Mutating a minibinder against a DUF6314 protein

The target is the DUF6314 domain-containing protein from Chishuiella changwenlii.

Target sequence: MYTNKPILSFLLGDWTIYREIYSDELLSGQAEGYVTFEESESNSLSYTEKGETYFFDIKKLIPFQKKFLYEFSLDTLTVYFADGVDNGKIYQHYALEDFQNKKVESSEKHFCGNDIYQSYYVIKSDEEFFMKTIINGPKKNFIIDTLFEKVI

Starting binder sequence: MLILYIETDDYIIRVYLIERKDGKARYRVYVRPRGSKDEYVLDLILDDDESLESIKRTALTVAKFIPVLIF

The predicted pose of the binder on its target:
């Protein structure tokens, strides 16, 4: 039986993150934080992210927390919101064969109407991966680059 | 206590002072995108002498970057 165990095993555990935030192609903020993937129900990982973002225009650190549920099926990964007003809704969906450099259908969530969210993963090594999120809308264009490094 | 009510083309923002303690003030920022029933909430800890103008700029930045901070 084909299985998603290698991807689940790769993610499982603790990671540090470093993030750069671009607004309309201008670097607008930087973040540092920690991510934990923990086993949940069968073939699922609970994702918890905590950190702080420094926004250059206001010169302030703004703390954040995010939670997601990663659910692995035979050939797909579905990421659900696991906190806040969108809890339980789909955020992103991936074909597992395309996991490394793939564009993923954004969730149907629209912040301020017609925003489109796209995320990409690039696996760099056994201990490092990169995630890029692109948000395009009528009044905003964000690129969010996050480097994950495994805590060993 | 409500200290700022901000309307932009994109958002309705409310900022409440929740607590002052040990030289800091905790503010609760509610951000509702126009045309949405969804409202996002985030707490800020700022110096208790932070100017109203600075609190306003911070709240506007929070609203703009909700996708980064919450999603």

All structures and effects on binding described here are inferred by computation, not observed in experiments.

Trial 1 makes Thr8Asn in a binder loop, where the threonine has no lasting contact with the target. The mutant comes out about level in the prediction with the parent, meaning the best design so far, and is not kept. Asparagine makes no lasting contact either, so this exchange of small polar residues probably matters little to the interface.

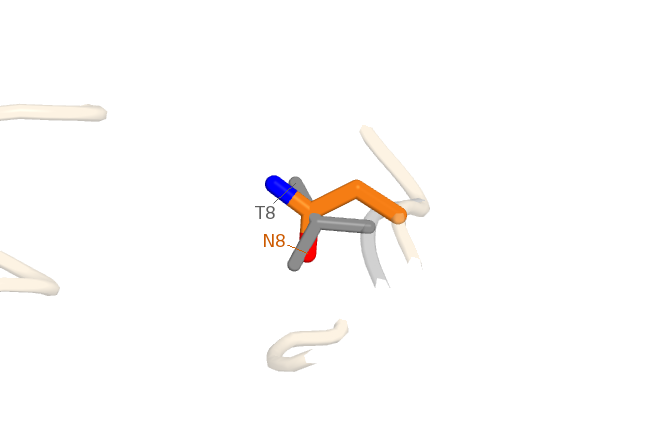
Thr8Asn is shown with the old side chain gray and the new one orange; target residues, blue in these close-ups, are too distant to appear here. In every panel, a dashed line is a polar contact in that particular model; the text follows the consensus of the predictions, so the two can differ.

Trial 2 makes Phe65Leu in the binder's helix, where the ring lies against target Ile21, Ser23, Phe55 and Phe142. The prediction puts it far behind the parent. Leucine still meets target Phe55 and Phe142 but loses Ile21 and Ser23, and neighboring helix contacts rearrange. Although hydrophobic, it seems unable to cover this patch as a broad aromatic ring does.

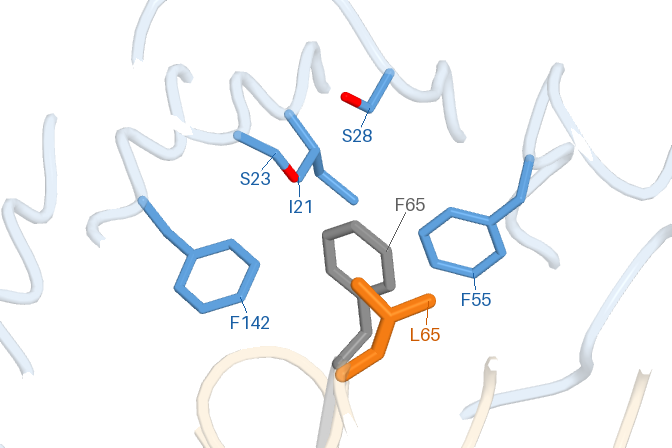
Binder Phe65Leu is shown with target Ile21, Ser23, Phe55 and Phe142.

In trial 3, Tyr40Ala changes a residue in the binder's fourth strand that rests against target Val85 and Phe111 and hydrogen bonds to target Lys109. It comes out behind in the prediction. Alanine makes no stable contact, and the likely cost is the loss of both the ring's packing and the hydrogen bond.

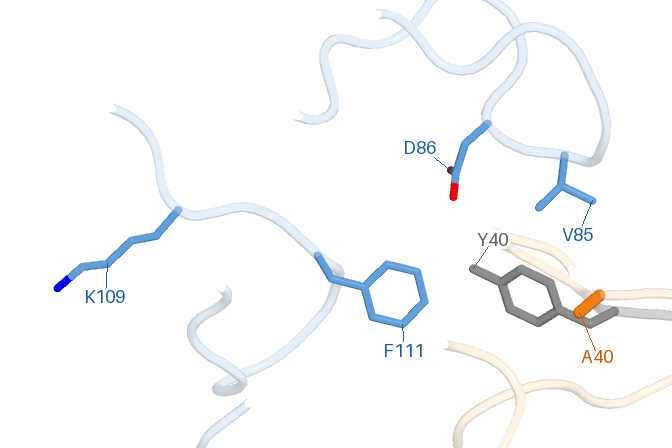
Binder Tyr40Ala is shown with target Val85, Asp86, Lys109 and Phe111.

Trial 4, Phe65Thr, returns to the helix ring that spans target Ile21, Ser23, Phe55 and Phe142. This mutant falls far behind in the prediction. Threonine reaches only target Phe55, the binder shifts, and binder Val68 loses its contact with target Ile21 and its backbone hydrogen bond to target Lys66. Together with the leucine result, this suggests that a large ring at position 65 helps seat the helix.

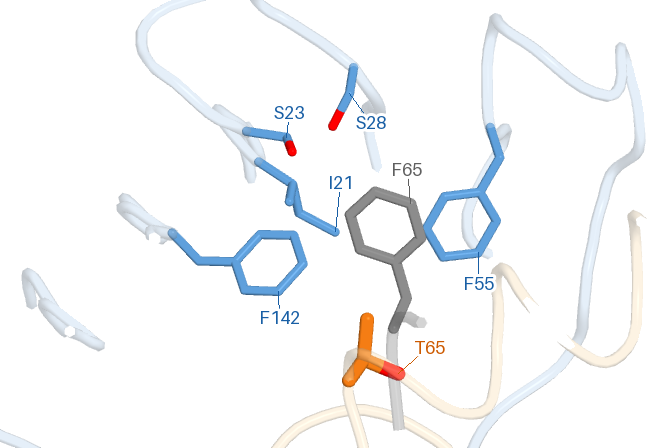
Binder Phe65Thr appears beside target Ile21, Ser23, Phe55 and Phe142.

Trial 5 makes Leu42Phe in the fourth strand, where the leucine only grazes target Ile62 and Pro63. The design comes out behind the parent in the prediction. Phenylalanine finds no stable partner on the target, and the binder moves, losing helix contacts with target Ile21, Ser23 and Phe142. The bulkier ring may disturb how strand and helix sit together.

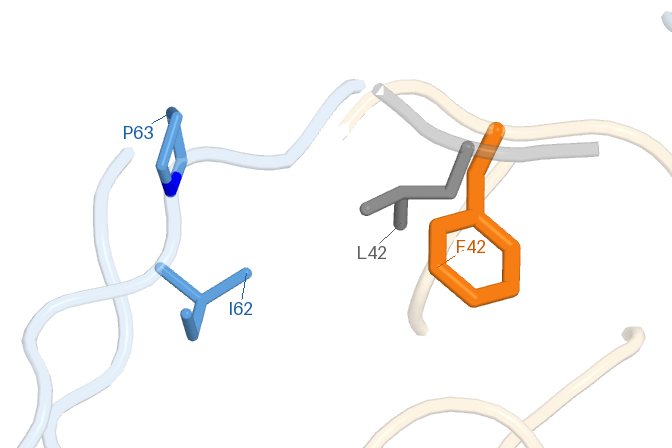
Binder Leu42Phe is shown with target Ile62 and Pro63.

Trial 6 makes Val62Leu in the helix. The binder's valine lightly brushes target Ile62, which happens to share its number. In the prediction, the mutant ends up behind. Leucine makes fuller contact with target Ile62, but binder Leu44 and Leu69 both lose theirs. The larger side chain appears to gain its contact at its neighbors' expense.

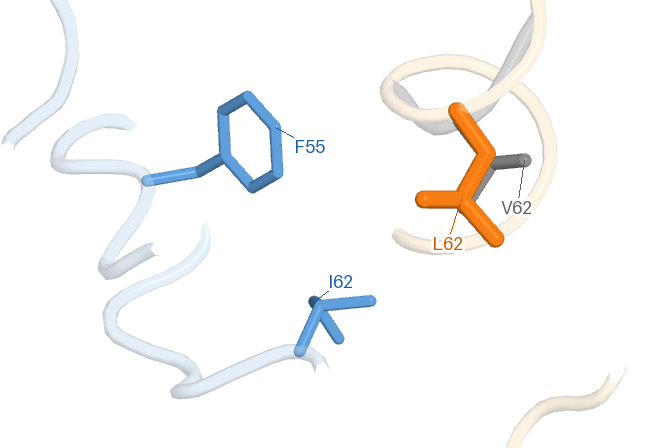
Binder Val62Leu is shown with target Phe55 and Ile62.

Trial 7, Pro67Arg, replaces a helix proline that sits against target Phe111, Tyr117 and Phe142. It comes out ahead in the prediction and becomes the parent. Arginine gives up those contacts for a salt bridge to target Asp86 and a backbone hydrogen bond to target Lys66. Nearby, binder Val62 settles against target Ile62, binder Val68 reaches target Phe142, and the backbones of binder Leu69 and target Gln65 form a hydrogen bond. Binder Phe71 loses its hydrogen bond to target Lys66 and its contact with target Tyr117. Proline restricts the backbone and lacks an amide hydrogen, so removing it may let this segment fit better, although the salt bridge could also contribute.

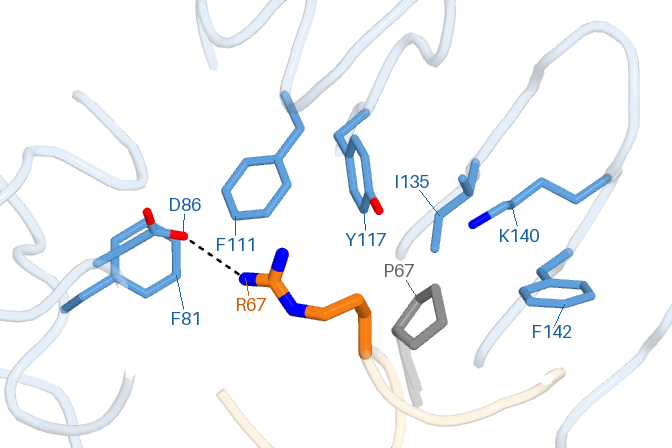
Binder Pro67Arg appears with target residues including Asp86, Phe111, Tyr117 and Phe142.

Trial 8 adds Val62Ile to the parent carrying Arg67, in which the valine rests against target Ile62. The prediction places it behind. The new isoleucine keeps that contact, but binder Leu44 loses touch with target Ile62, and binder Arg67 loses its backbone hydrogen bond. Both larger residues tried here displace the Leu44 contact, which suggests that space is tight.

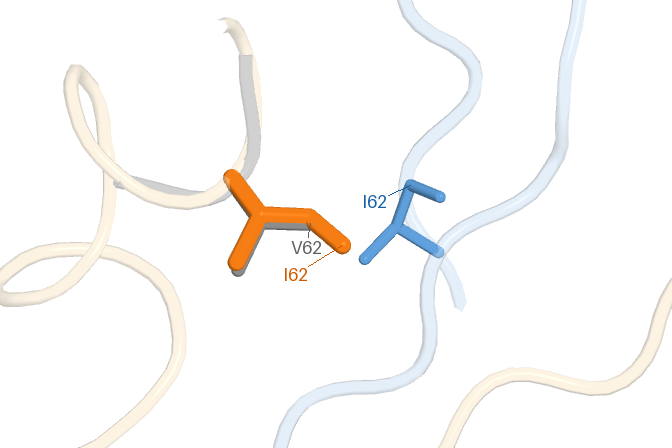
Binder Val62Ile is shown beside target Ile62.

In trial 9, Asp43Tyr alters a fourth-strand residue that only skims target Pro63. Mutant and parent come out about even in the prediction, so the parent stays. Tyrosine is just as marginal a neighbor of target Pro63, though binder Leu42 gains contact with target Ile62. The added ring apparently has little target surface within reach.

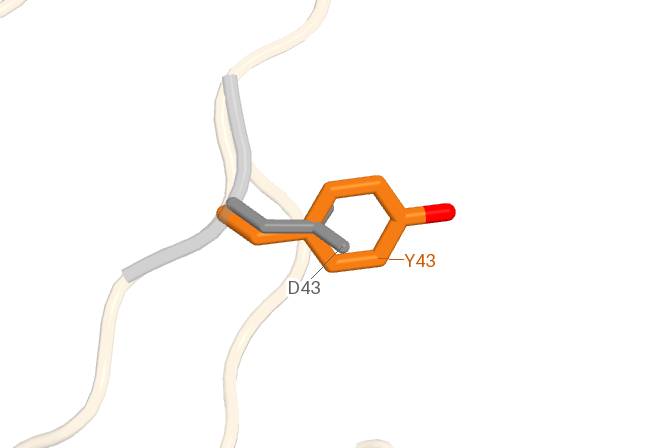
Binder Asp43Tyr is shown with no target residue near enough to draw.

Trial 10 makes Glu39Pro in a binder loop, where the glutamate has a glancing contact with target Val85. It comes out behind in the prediction. Proline's contact is similarly faint, while binder Arg67 loses its backbone hydrogen bond and binder Phe71 leaves target Asp83. The local contacts do not explain the result, though a stiffer loop might have effects farther away.

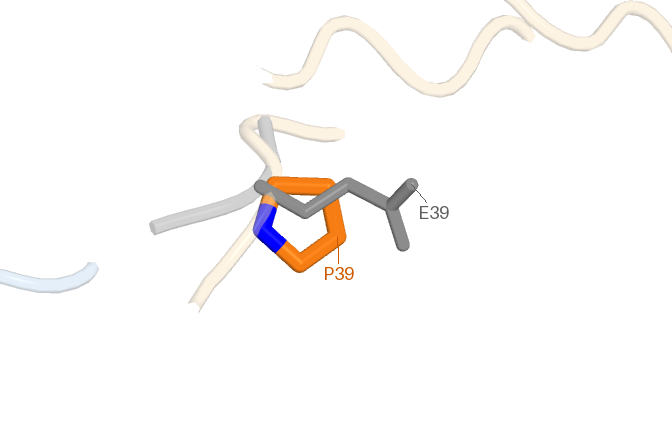
Binder Glu39Pro is shown with no target residue in drawing range.

Trial 11 makes Leu69Ala in the helix. This leucine nestles against target Phe55, Ile62 and Phe64, with a backbone hydrogen bond to target Gln65. The mutant lands far behind in the prediction. Alanine only brushes target Phe64, Gln65 and Lys66, the hydrogen bond disappears, and the binder shifts. The leucine probably acts as a hydrophobic anchor that a methyl group cannot replace.

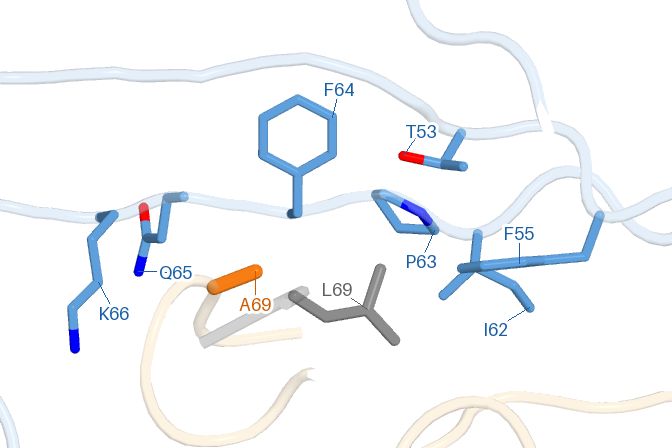
Binder Leu69Ala appears with target residues including Phe55, Ile62, Phe64 and Gln65.

Trial 12, Leu42Asp, revisits the strand leucine at the fringe of target Ile62 and Pro63. The prediction leaves it far behind the parent. Aspartate has no lasting target contact, and binder Leu44 and Val62 both come away from target Ile62. A charged group is plausibly a poor substitute for leucine beside this hydrophobic cluster.

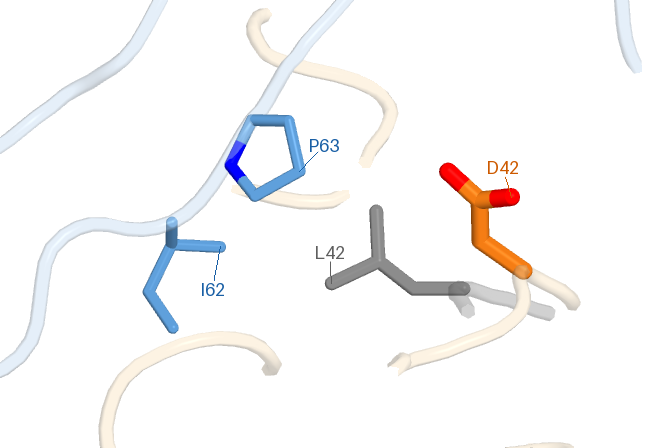
Binder Leu42Asp is shown with target Ile62 and Pro63.

In trial 13, Leu69Trp replaces the helix leucine that meets target Phe55, Ile62 and Phe64 and bonds to the backbone of target Gln65. It comes out far behind in the prediction. Tryptophan touches target Arg19, Ile21, Phe64 and Ile144 and hydrogen bonds to target Glu49, but the binder moves and the links to target Phe55, Ile62 and Gln65 are lost at this position. With alanine also disfavored, the site seems to suit a side chain of about leucine's size.

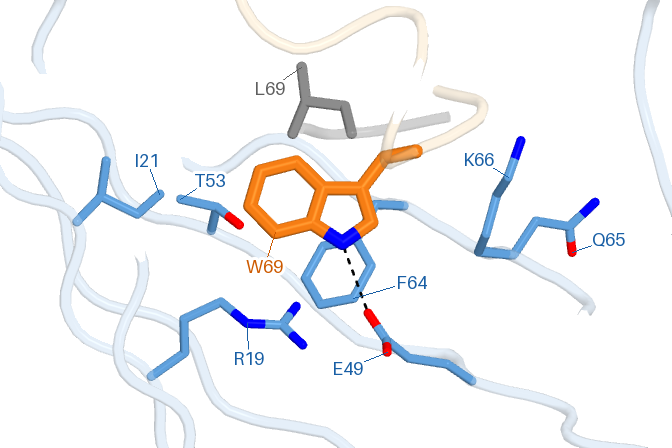
Binder Leu69Trp appears with target residues including Arg19, Ile21, Glu49 and Phe64.

Trial 14 makes Leu42Ala, again at the strand position that grazes target Ile62 and Pro63. The design falls far behind in the prediction. Alanine makes no stable contact, binder Val62 leaves target Ile62, and binder Arg67 and Val68 lose their backbone hydrogen bonds to target Lys66. Larger, charged and smaller replacements have all fallen behind, so Leu42 probably supports the shape of the binding face despite scarcely touching the target.

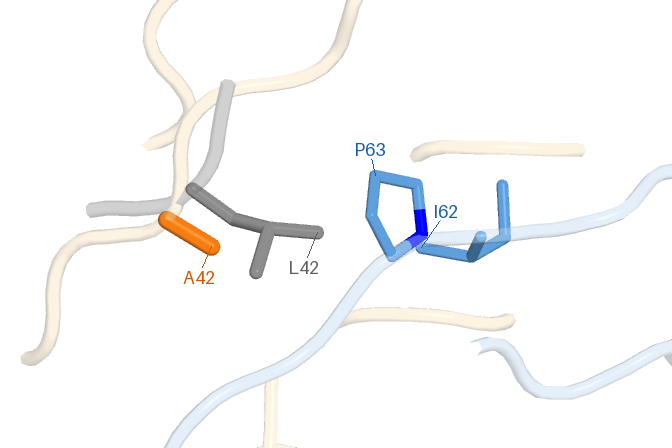
Binder Leu42Ala is shown with target Ile62 and Pro63.

Trial 15 makes Phe71Asn at the binder's C-terminus. In the parent, this phenylalanine lies against target Lys66, Phe68, Phe81 and Asp83 and shares a backbone hydrogen bond with target Val85. The mutant comes out ahead in the prediction, and Asn71 is carried forward with Arg67. Asparagine keeps the same packing partners and hydrogen bonds to target Asp83 and the backbone of target Lys67. The bond to target Val85 goes, as does the one between binder Val68 and target Lys66. A small amide, able to donate and accept hydrogen bonds, likely suits this partly polar site better than a ring.

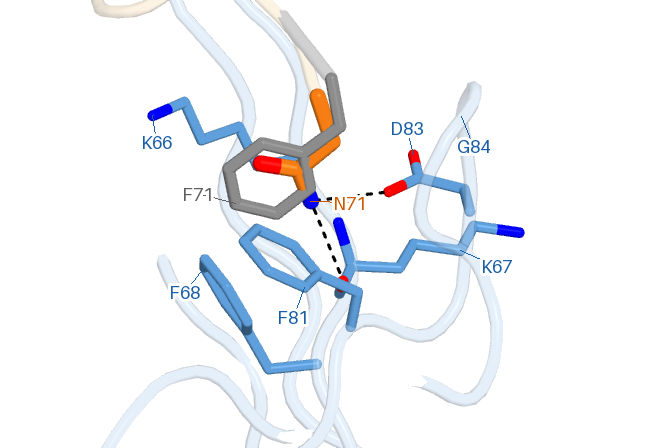
Binder Phe71Asn appears with target Lys66, Lys67, Phe68, Phe81, Asp83 and Gly84.

Trial 16, Asp38Val, changes a loop aspartate that touches target Val85 and lies near the like charge of target Asp86. It comes out roughly level in the prediction and is not adopted. Valine keeps the contact with target Val85 and removes the charge pairing, so any repulsion there was probably minor.

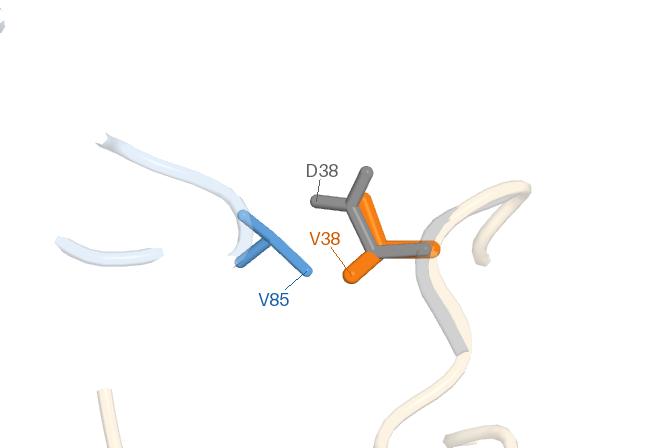
Binder Asp38Val is shown beside target Val85.

Trial 17 makes Val68Glu in the helix, where the valine sits among target Ile21, Phe142 and Ile144. The prediction puts this mutant far behind. Glutamate instead meets target Tyr117 and Ile135, hydrogen bonding to the tyrosine and forming a salt bridge with target Lys140 near the negative charge of target Asp115. Binder Leu69 also loses its hold on target Phe55, Ile62 and Phe64. The new polar contacts apparently cannot repay the loss of hydrophobic packing.

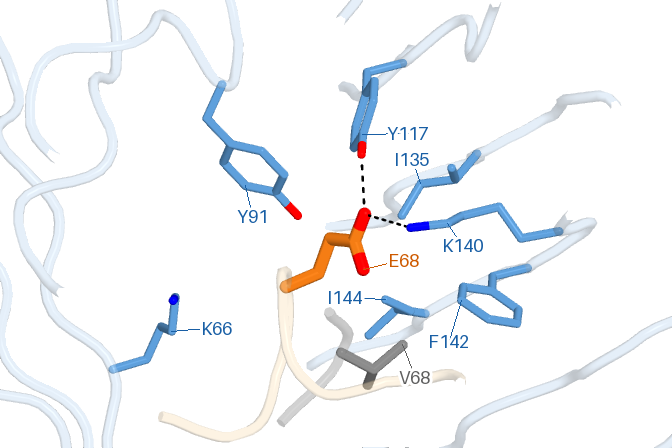
Binder Val68Glu appears with target residues including Tyr117, Ile135, Lys140, Phe142 and Ile144.

In trial 18, Arg67Glu reverses the charge of the helix residue that pairs with target Asp86 and makes a backbone hydrogen bond to target Lys66. The result is about even in the prediction, and Arg67 stays. Glutamate keeps the backbone bond and finds its own salt bridge with target Lys140, though it lies near target Asp115. Since either charge serves, the earlier gain may owe more to replacing proline than to one particular salt bridge.

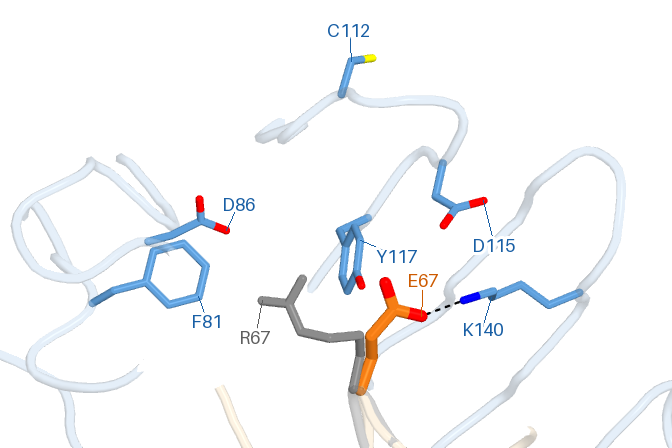
Binder Arg67Glu appears with target residues including Asp86, Asp115 and Lys140.

Trial 19 makes Arg26Lys in the binder's third strand, where the arginine has no stable target contact. The mutant comes out about level in the prediction, leaving the parent unchanged. Lysine likewise makes no stable contact and preserves the positive charge, which probably explains the lack of effect.

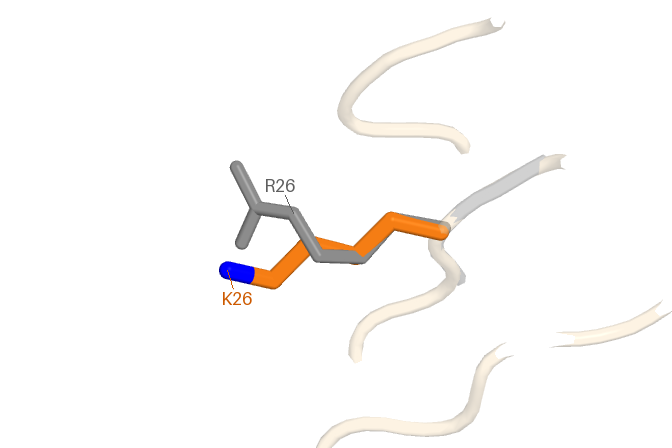
Binder Arg26Lys is shown with no target residue close enough to include.

The best design overall carries Pro67Arg and Phe71Asn. It comes out far ahead of the starting binder in the prediction, and its interface is modelled with confidence.

Final binder sequence: MLILYIETDDYIIRVYLIERKDGKARYRVYVRPRGSKDEYVLDLILDDDESLESIKRTALTVAKFIRVLIN

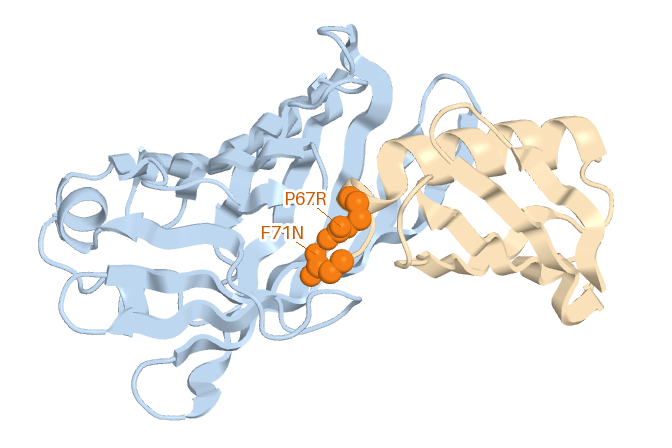
The whole final complex shows the target in pale blue and the binder in pale orange, with the side chains from Pro67Arg and Phe71Asn as orange spheres.

Against this target, the predictions favor a helix that lays closely fitted hydrophobic side chains across the target's strands. Binder position 65 does best with phenylalanine spanning target Ile21, Ser23, Phe55 and Phe142. Position 68 suits valine against target Ile21, Phe142 and Ile144, and position 69 suits leucine against target Phe55, Ile62 and Phe64. Around this core, the favored binder keeps a compact Val62 sharing target Ile62 with binder Leu44, a supporting Leu42, and Tyr40 against target Val85.

At the end of the binder, the predictions favor arginine or glutamate over proline at position 67, each with a backbone hydrogen bond to target Lys66, and asparagine at 71, bonding to target Lys67 and Asp83. They are indifferent to the mutations tried at binder positions 8, 26, 38 and 43. They disfavor shrinking binder Tyr40 or Phe65, enlarging Val62, placing glutamate at 68 or proline at 39, and departing from leucine's size and hydrophobic character at 42 or 69, even when the replacement makes new contacts of its own.